Interviewer: The target is a core-binding (CB) domain-containing protein from Bacillaceae, possibly just one domain of it, and the binder is a nanobody.

Target sequence: MCNEMQIVNFEKHLVKNGYSNLVIGQYIRKAKEFLKYKDTYSVQWTDYEELKQVISKYLKNTPLSAQKSTIQAALHAYYSQVLFYV

Starting nanobody: QVQLQESGGGLVQAGGSLRLSCAASGGTLGFPIAAWFRQAPGKAREFAAGIIVLFDSTDYEDSVKGRFTISRDNAKNTMYLQMNSLKPEDTAVYYCAAVRSSDSLKPSSLELYDYWGKGTQVTVSS

Structure prediction before any mutation:
């Protein structure tokens, strides 16, 4: 429930900021894939150090550097919306 | 409301070291992007060091690279600037800055930041 609402808000953010449909699709997919990976850990999104460690591990398990850059941009944009109440 | 407070400034001889601290209050979460800027007398405020917190990605102005280290203690919600091998040209008021939400990956942009501390004076004597 909360992840689904946050993904909807993330999509709205990307549309508002003028991202292309292609990039929006990529960022949403990368965020969802990471959230599925993170769900295998008992990490609260408000525990910044544990979140960073899980992200670091996820990126190390990612085989290609071009994919890492896209994941980093998507997760930075996603968590910038999730970590601050507006 | 978010408040930033710098500390650790002072007078130091050239070649010395100082560690600046920036404590943030008024929120439950840290900032995704934070930085240190500095302003020498009669000059514009300029970028010194910045960090993208989620990845610990750091960026430095060329004149301080290798001498300054930005770091963060998320448990204390505190950012630090370790300044080594200080030179008289490092004399300035140092400001911490932060933004609550931004997609930017370029912490050097002055216009990025919504929150600024009051500044702490660093004076390096020859």
């Amino acid at each position: 429930m909360c992840n689904e609402m946050q993904i909807v808000n993330f999509e709205k953010h990307l549309v508002k900021n003028g991202y292309s449909n292609l990039v929006i699709g990529q960022y949403i997919r990368k965020a969802k894939e990471f959230l599925k990976y993170k769900d295998t850990y008992s990490v609260q999104w408000t525990d910044y150090e544990e979140l960073k460690q899980v992200i670091s591990k996820y990126l190390k398990n990612t085989p290609l550097s071009a994919q890492k850059s896209t994941i980093q941009a998507a997760l930075h944009a996603y968590y910038s919306q999730v970590l601050f109440y507006v | 409301q978010v408040q930033l407070q710098e500390s650790g400034g002072g007078l130091v001889q050239a070649g010395g070291s100082l560690r600046l601290s920036c404590a943030a209050s008024g929120g439950t979460l840290g900032f995704p992007i934070a930085a240190w800027f500095r302003q020498a007398p009669g000059k514009a405020r300029e970028f010194a060091a910045g960090i993208i917190v989620l990845f610990d990605s750091t960026d430095y102005e060329d004149s301080v690279k290798g001498r300054f280290t930005i770091s963060r203690d998320n448990a204390k919600n505190t950012m630090y600037l370790q300044m080594n091998s200080l030179k008289p040209e490092d004399t300035a008021v140092y400001y911490c800055a932060a933004v609550r939400s931004s997609d930017s990956l370029k912490p050097s942009s002055l216009e990025l930041y919504d929150y600024w501390g009051k500044g702490t004076q660093v004076t390096v004597s020859s």

Where do they meet?

Designer: On a mostly helical surface of the target. The binder's CDR2 loop rests against a hydrophobic patch that includes target Ile55, Leu59, Leu75 and Tyr79, while CDR3 reaches the more polar His13, Tyr19, His76, Ser80 and Gln81. Numbering is sequential along each chain, with no antibody scheme. All structures and changes in binding here are computed, not measured.

Interviewer: Which way does binding move with the binder swaps Leu54Glu and Ser102Thr?

Designer: Sharply downward, in the prediction. Binder Leu54 sits among target Leu51, Ile55, Leu75 and Tyr79, and binder Ser102 hydrogen-bonds through its backbone to target His76 and Ser80. The candidate has no reliable pose. Burying a charge among hydrophobic residues is a likely cost, though the swaps aren't separated.

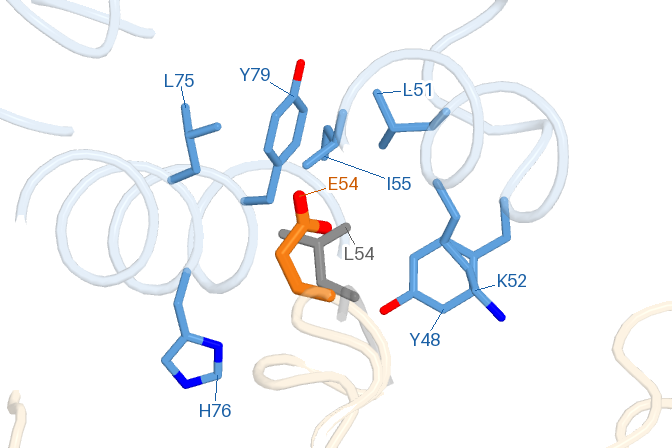
Leu54Glu overlaid on the earlier pose near target Leu51, Ile55, Leu75 and Tyr79, with the old side chain gray, the new one orange and target residues blue. These views use one predicted model apiece and draw its polar contacts as dashes; a bond that most other predictions lack is treated as absent in the text.

Interviewer: Do Gly30Asp and Phe55Ile make a better binder?

Designer: No, a far worse one is predicted. Gly30 in CDR1 only grazes target Phe84, but Phe55 in CDR2 lies against target Ile55, Leu59, Gln72 and His76. Isoleucine may not fill the ring's space, although this candidate can't be placed with confidence.

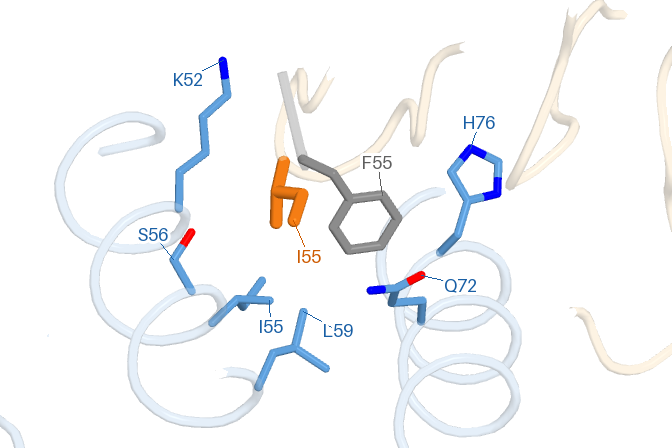
Binder Phe55Ile beside target Ile55, Leu59, Gln72 and His76.

Interviewer: Suppose I'm considering ordering Leu54Val with Asp56Asn. Does it bind better or worse?

Designer: Much worse, by prediction, with no dependable pose. Valine has less reach into the hydrophobic patch, and asparagine lacks the charge for binder Asp56's salt bridge to target Lys52. Either could matter.

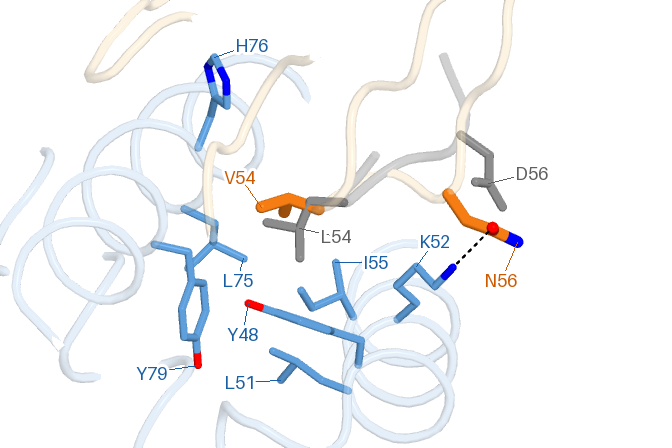
Leu54Val and Asp56Asn near target Lys52, Ile55, Leu75 and Tyr79.

Interviewer: After Val53Phe and Leu105His, is binding more or less avid?

Designer: Far less, the prediction suggests. Val53 in CDR2 contacts target Tyr48, and Leu105 in CDR3 contacts target His76. Added bulk might crowd the first site and polarity weaken the second, but there's no trustworthy pose to check.

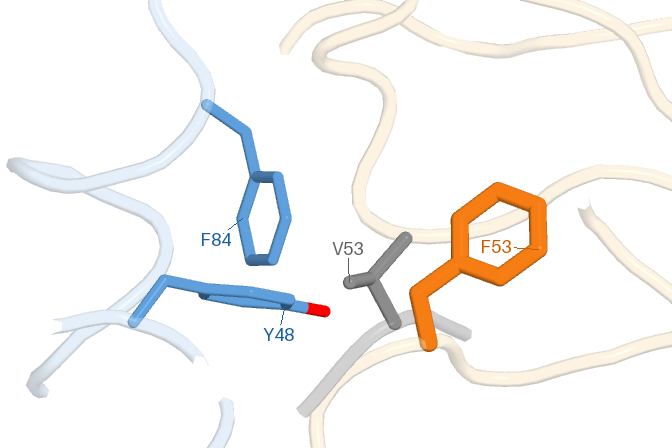
Val53Phe with target Tyr48 and Phe84.

Interviewer: Can Phe31Thr with Phe55Ser be regarded as beneficial?

Designer: No, it's predicted to be highly detrimental, and its placement is uncertain. Phe31 in CDR1 merely brushes target Tyr48 and Phe84, so I suspect the greater loss is trading binder Phe55's well-packed ring for a small polar group.

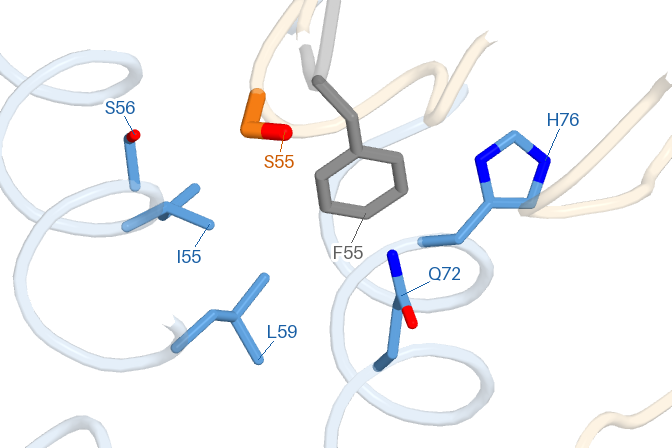
Phe55Ser near target Ile55, Leu59, Gln72 and His76.

Interviewer: Is Gly30Leu with Phe55Ile an improvement over the best design so far?

Designer: No, a predicted step backward from the starting design. The binder's new Leu30 reaches target Tyr48, but its Ile55 keeps only target Gln72 from the ring's partners. Gains elsewhere, including binder Ile52 against target His76, apparently don't compensate. Phe55Ile fares less badly here than with Gly30Asp, so in this background position 30 favors leucine over aspartate.

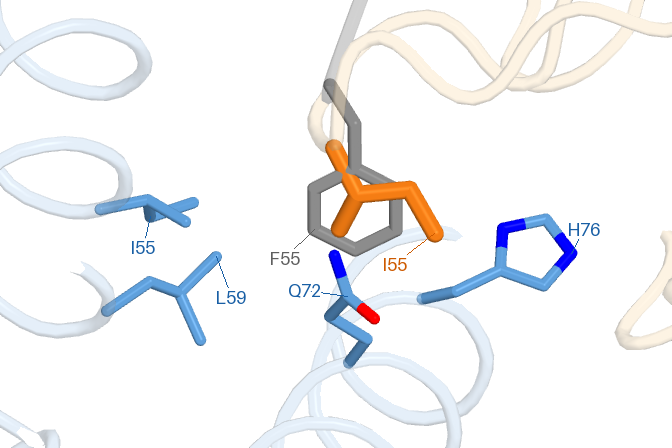
Binder Phe55Ile with target Ile55, Leu59, Gln72 and His76.

Interviewer: In which direction do Phe31Tyr and Phe55Asn take binding?

Designer: Steeply downward, as computed, with no convincing pose. Binder position 31 stays aromatic this time, which again points toward the missing ring at 55 without isolating it.

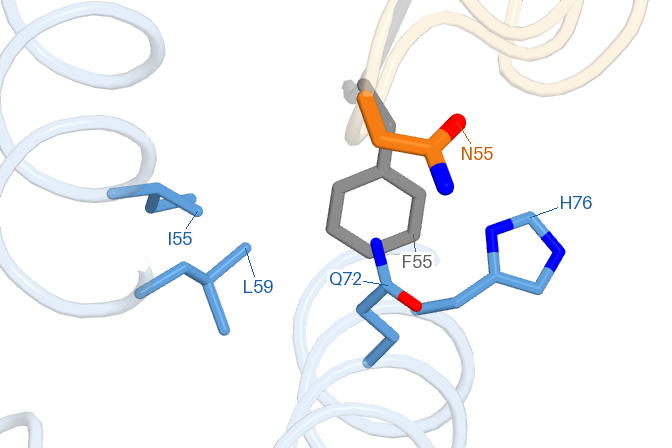
Phe55Asn overlaid on the earlier pose, near target Ile55, Leu59, Gln72 and His76.

Interviewer: Do Gly30Arg and Leu105Met make it a better binder?

Designer: Yes, they're predicted to. Binder Arg30 rests against target Phe84, which glycine hardly reaches, and binder Met105 keeps target His76 while adding Gln72. Binder Ile52 also meets target His76, while framework Asn74 loses target Tyr48. Long, flexible side chains may follow this surface better, though neither swap earns sole credit. Both carry forward.

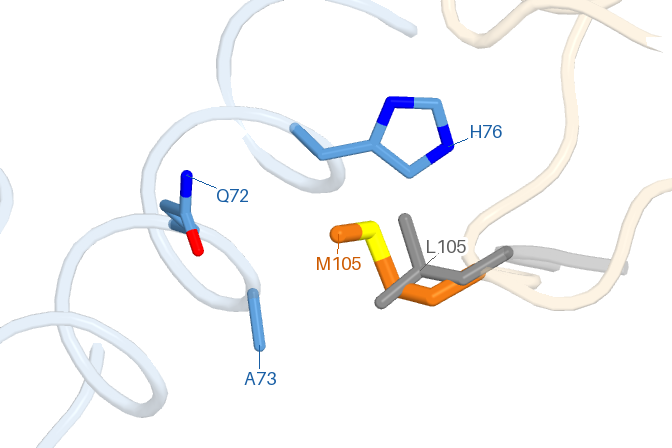
Leu105Met beside target Gln72, Ala73 and His76.

Interviewer: If I order that design with Ser104Leu and Met105Phe, should I expect better or worse binding?

Designer: Expect much worse. Binder position 104 keeps its backbone hydrogen bond to target His76, and 105 still contacts target Gln72 and His76. The losses lie elsewhere: binder Arg30, Ile52 and Asp103 stop packing against target Phe84, His76 and Ala77, respectively. The extra bulk may shift how the loops sit.

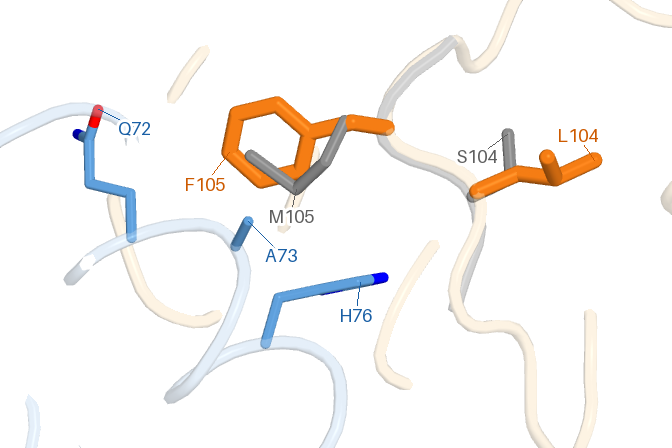
Ser104Leu and Met105Phe with target Gln72, Ala73 and His76.

Interviewer: With Pro32Thr and Ile33Leu, does it bind more or less avidly?

Designer: More avidly, by prediction. In CDR1, position 32 trades target Phe84 for Ser80, while 33 stays against target His76. Binder Ser101 gains target Phe84 as binder Arg30 loses it, and binder Asp103 stops packing against target Tyr19. Removing proline may let the loop settle differently, but these mixed changes don't clearly explain the gain. Both swaps stay.

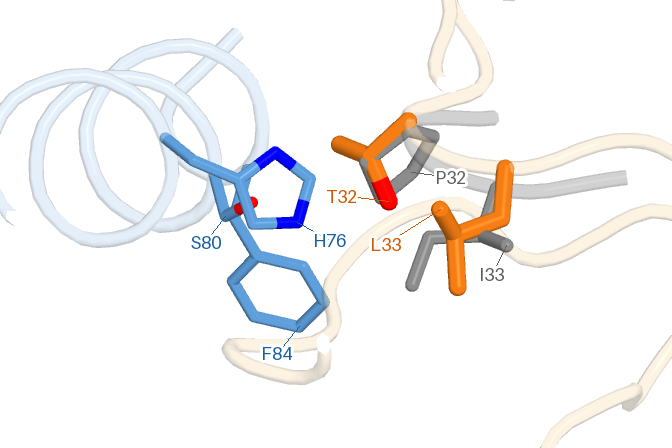
Pro32Thr and Ile33Leu near target His76, Ser80 and Phe84.

Interviewer: Are Phe31Met and Ala34Val beneficial for engaging the target?

Designer: Yes, a benefit is predicted, and both join the best design so far. Binder Phe31 only skims target Tyr48, and Met31 has no stable target contact, nor does either residue at 34. Contacts don't explain this result; an effect on CDR1's shape is possible.

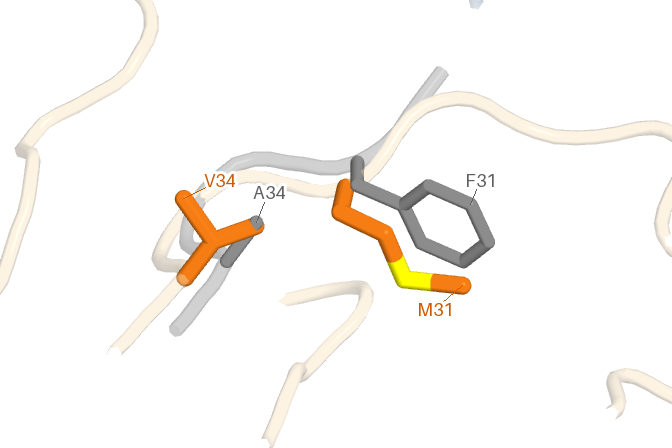
Phe31Met and Ala34Val, with no target residue close enough to draw.

Interviewer: Does Asp56Ser with Ser102Gly improve on that?

Designer: No, it's modelled as a step backward. Binder Ser56 scarcely reaches target Lys52, and the salt bridge is gone. Binder Gly102 keeps the backbone bond to target Ser80 but loses the one to His76, and neighboring Ser101 loses its bonds to target Ser80. Lost charge pairing and a looser CDR3 could both contribute.

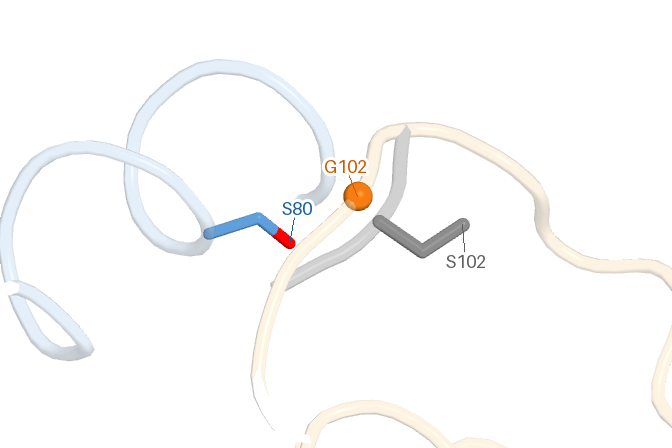
Ser102Gly beside target Ser80.

Interviewer: Which way does binding go with Ile52Phe and Leu54Met?

Designer: Far downward, in the prediction. In the best design so far, binder Ile52 touches target His76, and binder Leu54 nestles among target Tyr48, Ile55, Leu75 and Tyr79. Both replacements are hydrophobic, yet no reliable pose emerges, suggesting that shape matters too.

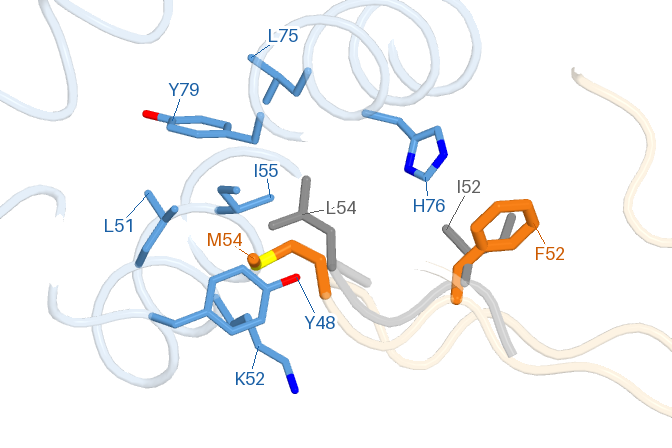
Ile52Phe and Leu54Met overlaid on the earlier pose, near target Tyr48, Ile55, His76 and Tyr79.

Interviewer: Do Leu54Phe and Asp103Tyr give a better binder?

Designer: No, a much worse one, as computed. Binder Phe54 keeps target Tyr48 and Tyr79 and gains Leu83, but loses Ile55 and Leu75, as though the ring can't fit where leucine does. In CDR3, Tyr103 lies against target Asn17, Tyr19, Ala77, Ser80 and Gln81, without aspartate's hydrogen bonds to His13, Tyr19 and Gln81.

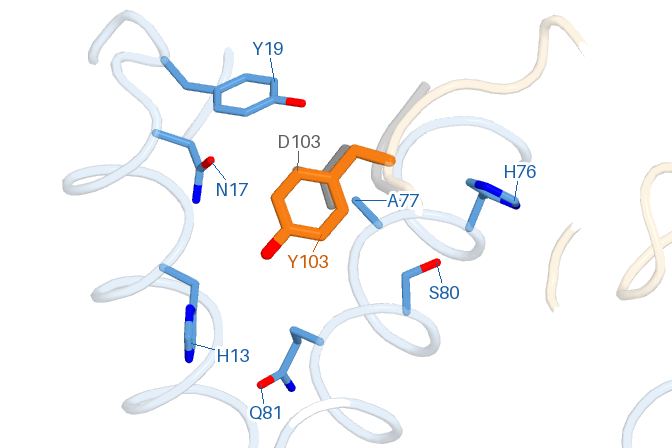
Asp103Tyr among target His13, Asn17, Tyr19, Ala77, Ser80 and Gln81.

Interviewer: Before ordering Phe55Leu with Ser101Ile, should I anticipate better or worse binding?

Designer: Worse; predicted binding drops greatly. Binder Leu55 retains only target Gln72, just as isoleucine does there. Binder Ile101 touches target Phe84 but gives up serine's hydrogen bonds to target Ser80 and Gln81. Either loss could be responsible.

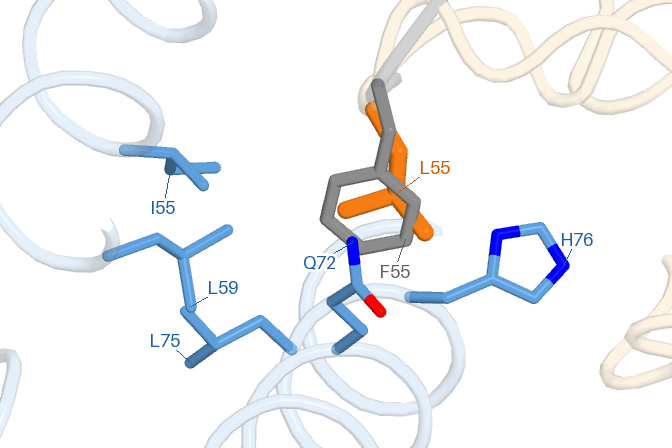
Phe55Leu near target Ile55, Leu59, Gln72 and His76.

Interviewer: Is Thr28Arg with Asp103Leu an improvement over the best design so far?

Designer: No, it's predicted to be on par, and neither swap is kept. Position 28 in CDR1 bonds backbone to backbone with target Val86 either way. Binder Leu103 gives up aspartate's hydrogen bonds but lies against target His13, Asn17, Tyr19 and Ala77. Packing may compensate, unless Arg28 masks a loss.

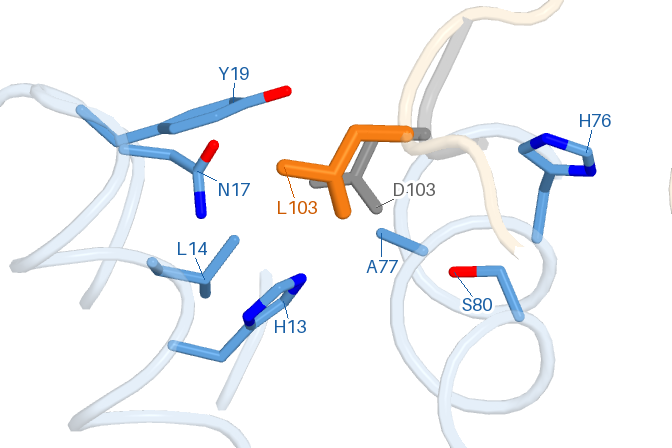
Asp103Leu with target His13, Asn17, Tyr19 and Ala77.

Interviewer: Which design comes out best overall?

Designer: The one carrying Gly30Arg, Phe31Met, Pro32Thr, Ile33Leu, Ala34Val and Leu105Met. It's predicted to bind far better than the start, with a confidently modelled interface in which binder Arg30 lies against target Tyr48 and, once again, Phe84.

Final sequence: QVQLQESGGGLVQAGGSLRLSCAASGGTLRMTLVAWFRQAPGKAREFAAGIIVLFDSTDYEDSVKGRFTISRDNAKNTMYLQMNSLKPEDTAVYYCAAVRSSDSMKPSSLELYDYWGKGTQVTVSS

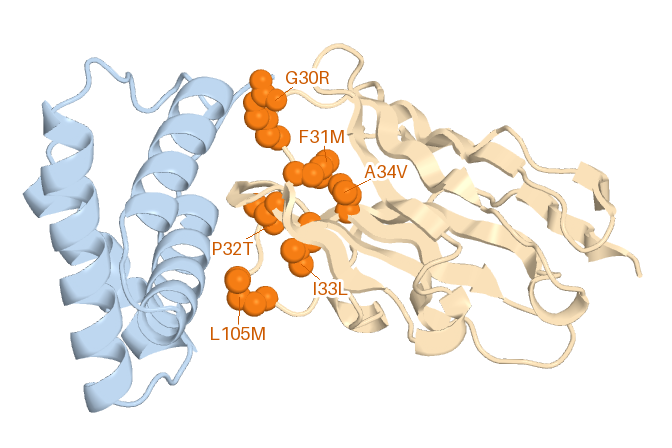
The whole final complex, with the target pale blue, the binder pale orange and side chains that differ from the start as orange spheres.

Interviewer: So what does this target want from a binder?

Designer: The predictions favor a closely fitted CDR2: leucine at 54 and phenylalanine at 55 on the hydrophobic patch, supported by Ile52 and Val53, with Asp56 facing target Lys52. In CDR3 they favor small serines at 101, 102 and 104, hydrogen-bonding around target His76 and Ser80, and flexible methionine at 105. Binder position 103 appears to accept aspartate or leucine. CDR1 offers room for change, with Arg30 near target Phe84, Thr32 against target Ser80, and nonaromatic hydrophobic residues at 31, 33 and 34.

Because the swaps come in pairs, these individual preferences are inferences. On that basis, the predictions argue against charging or reshaping binder Leu54, removing the ring at 55, neutralizing Asp56, or crowding positions 104 and 105.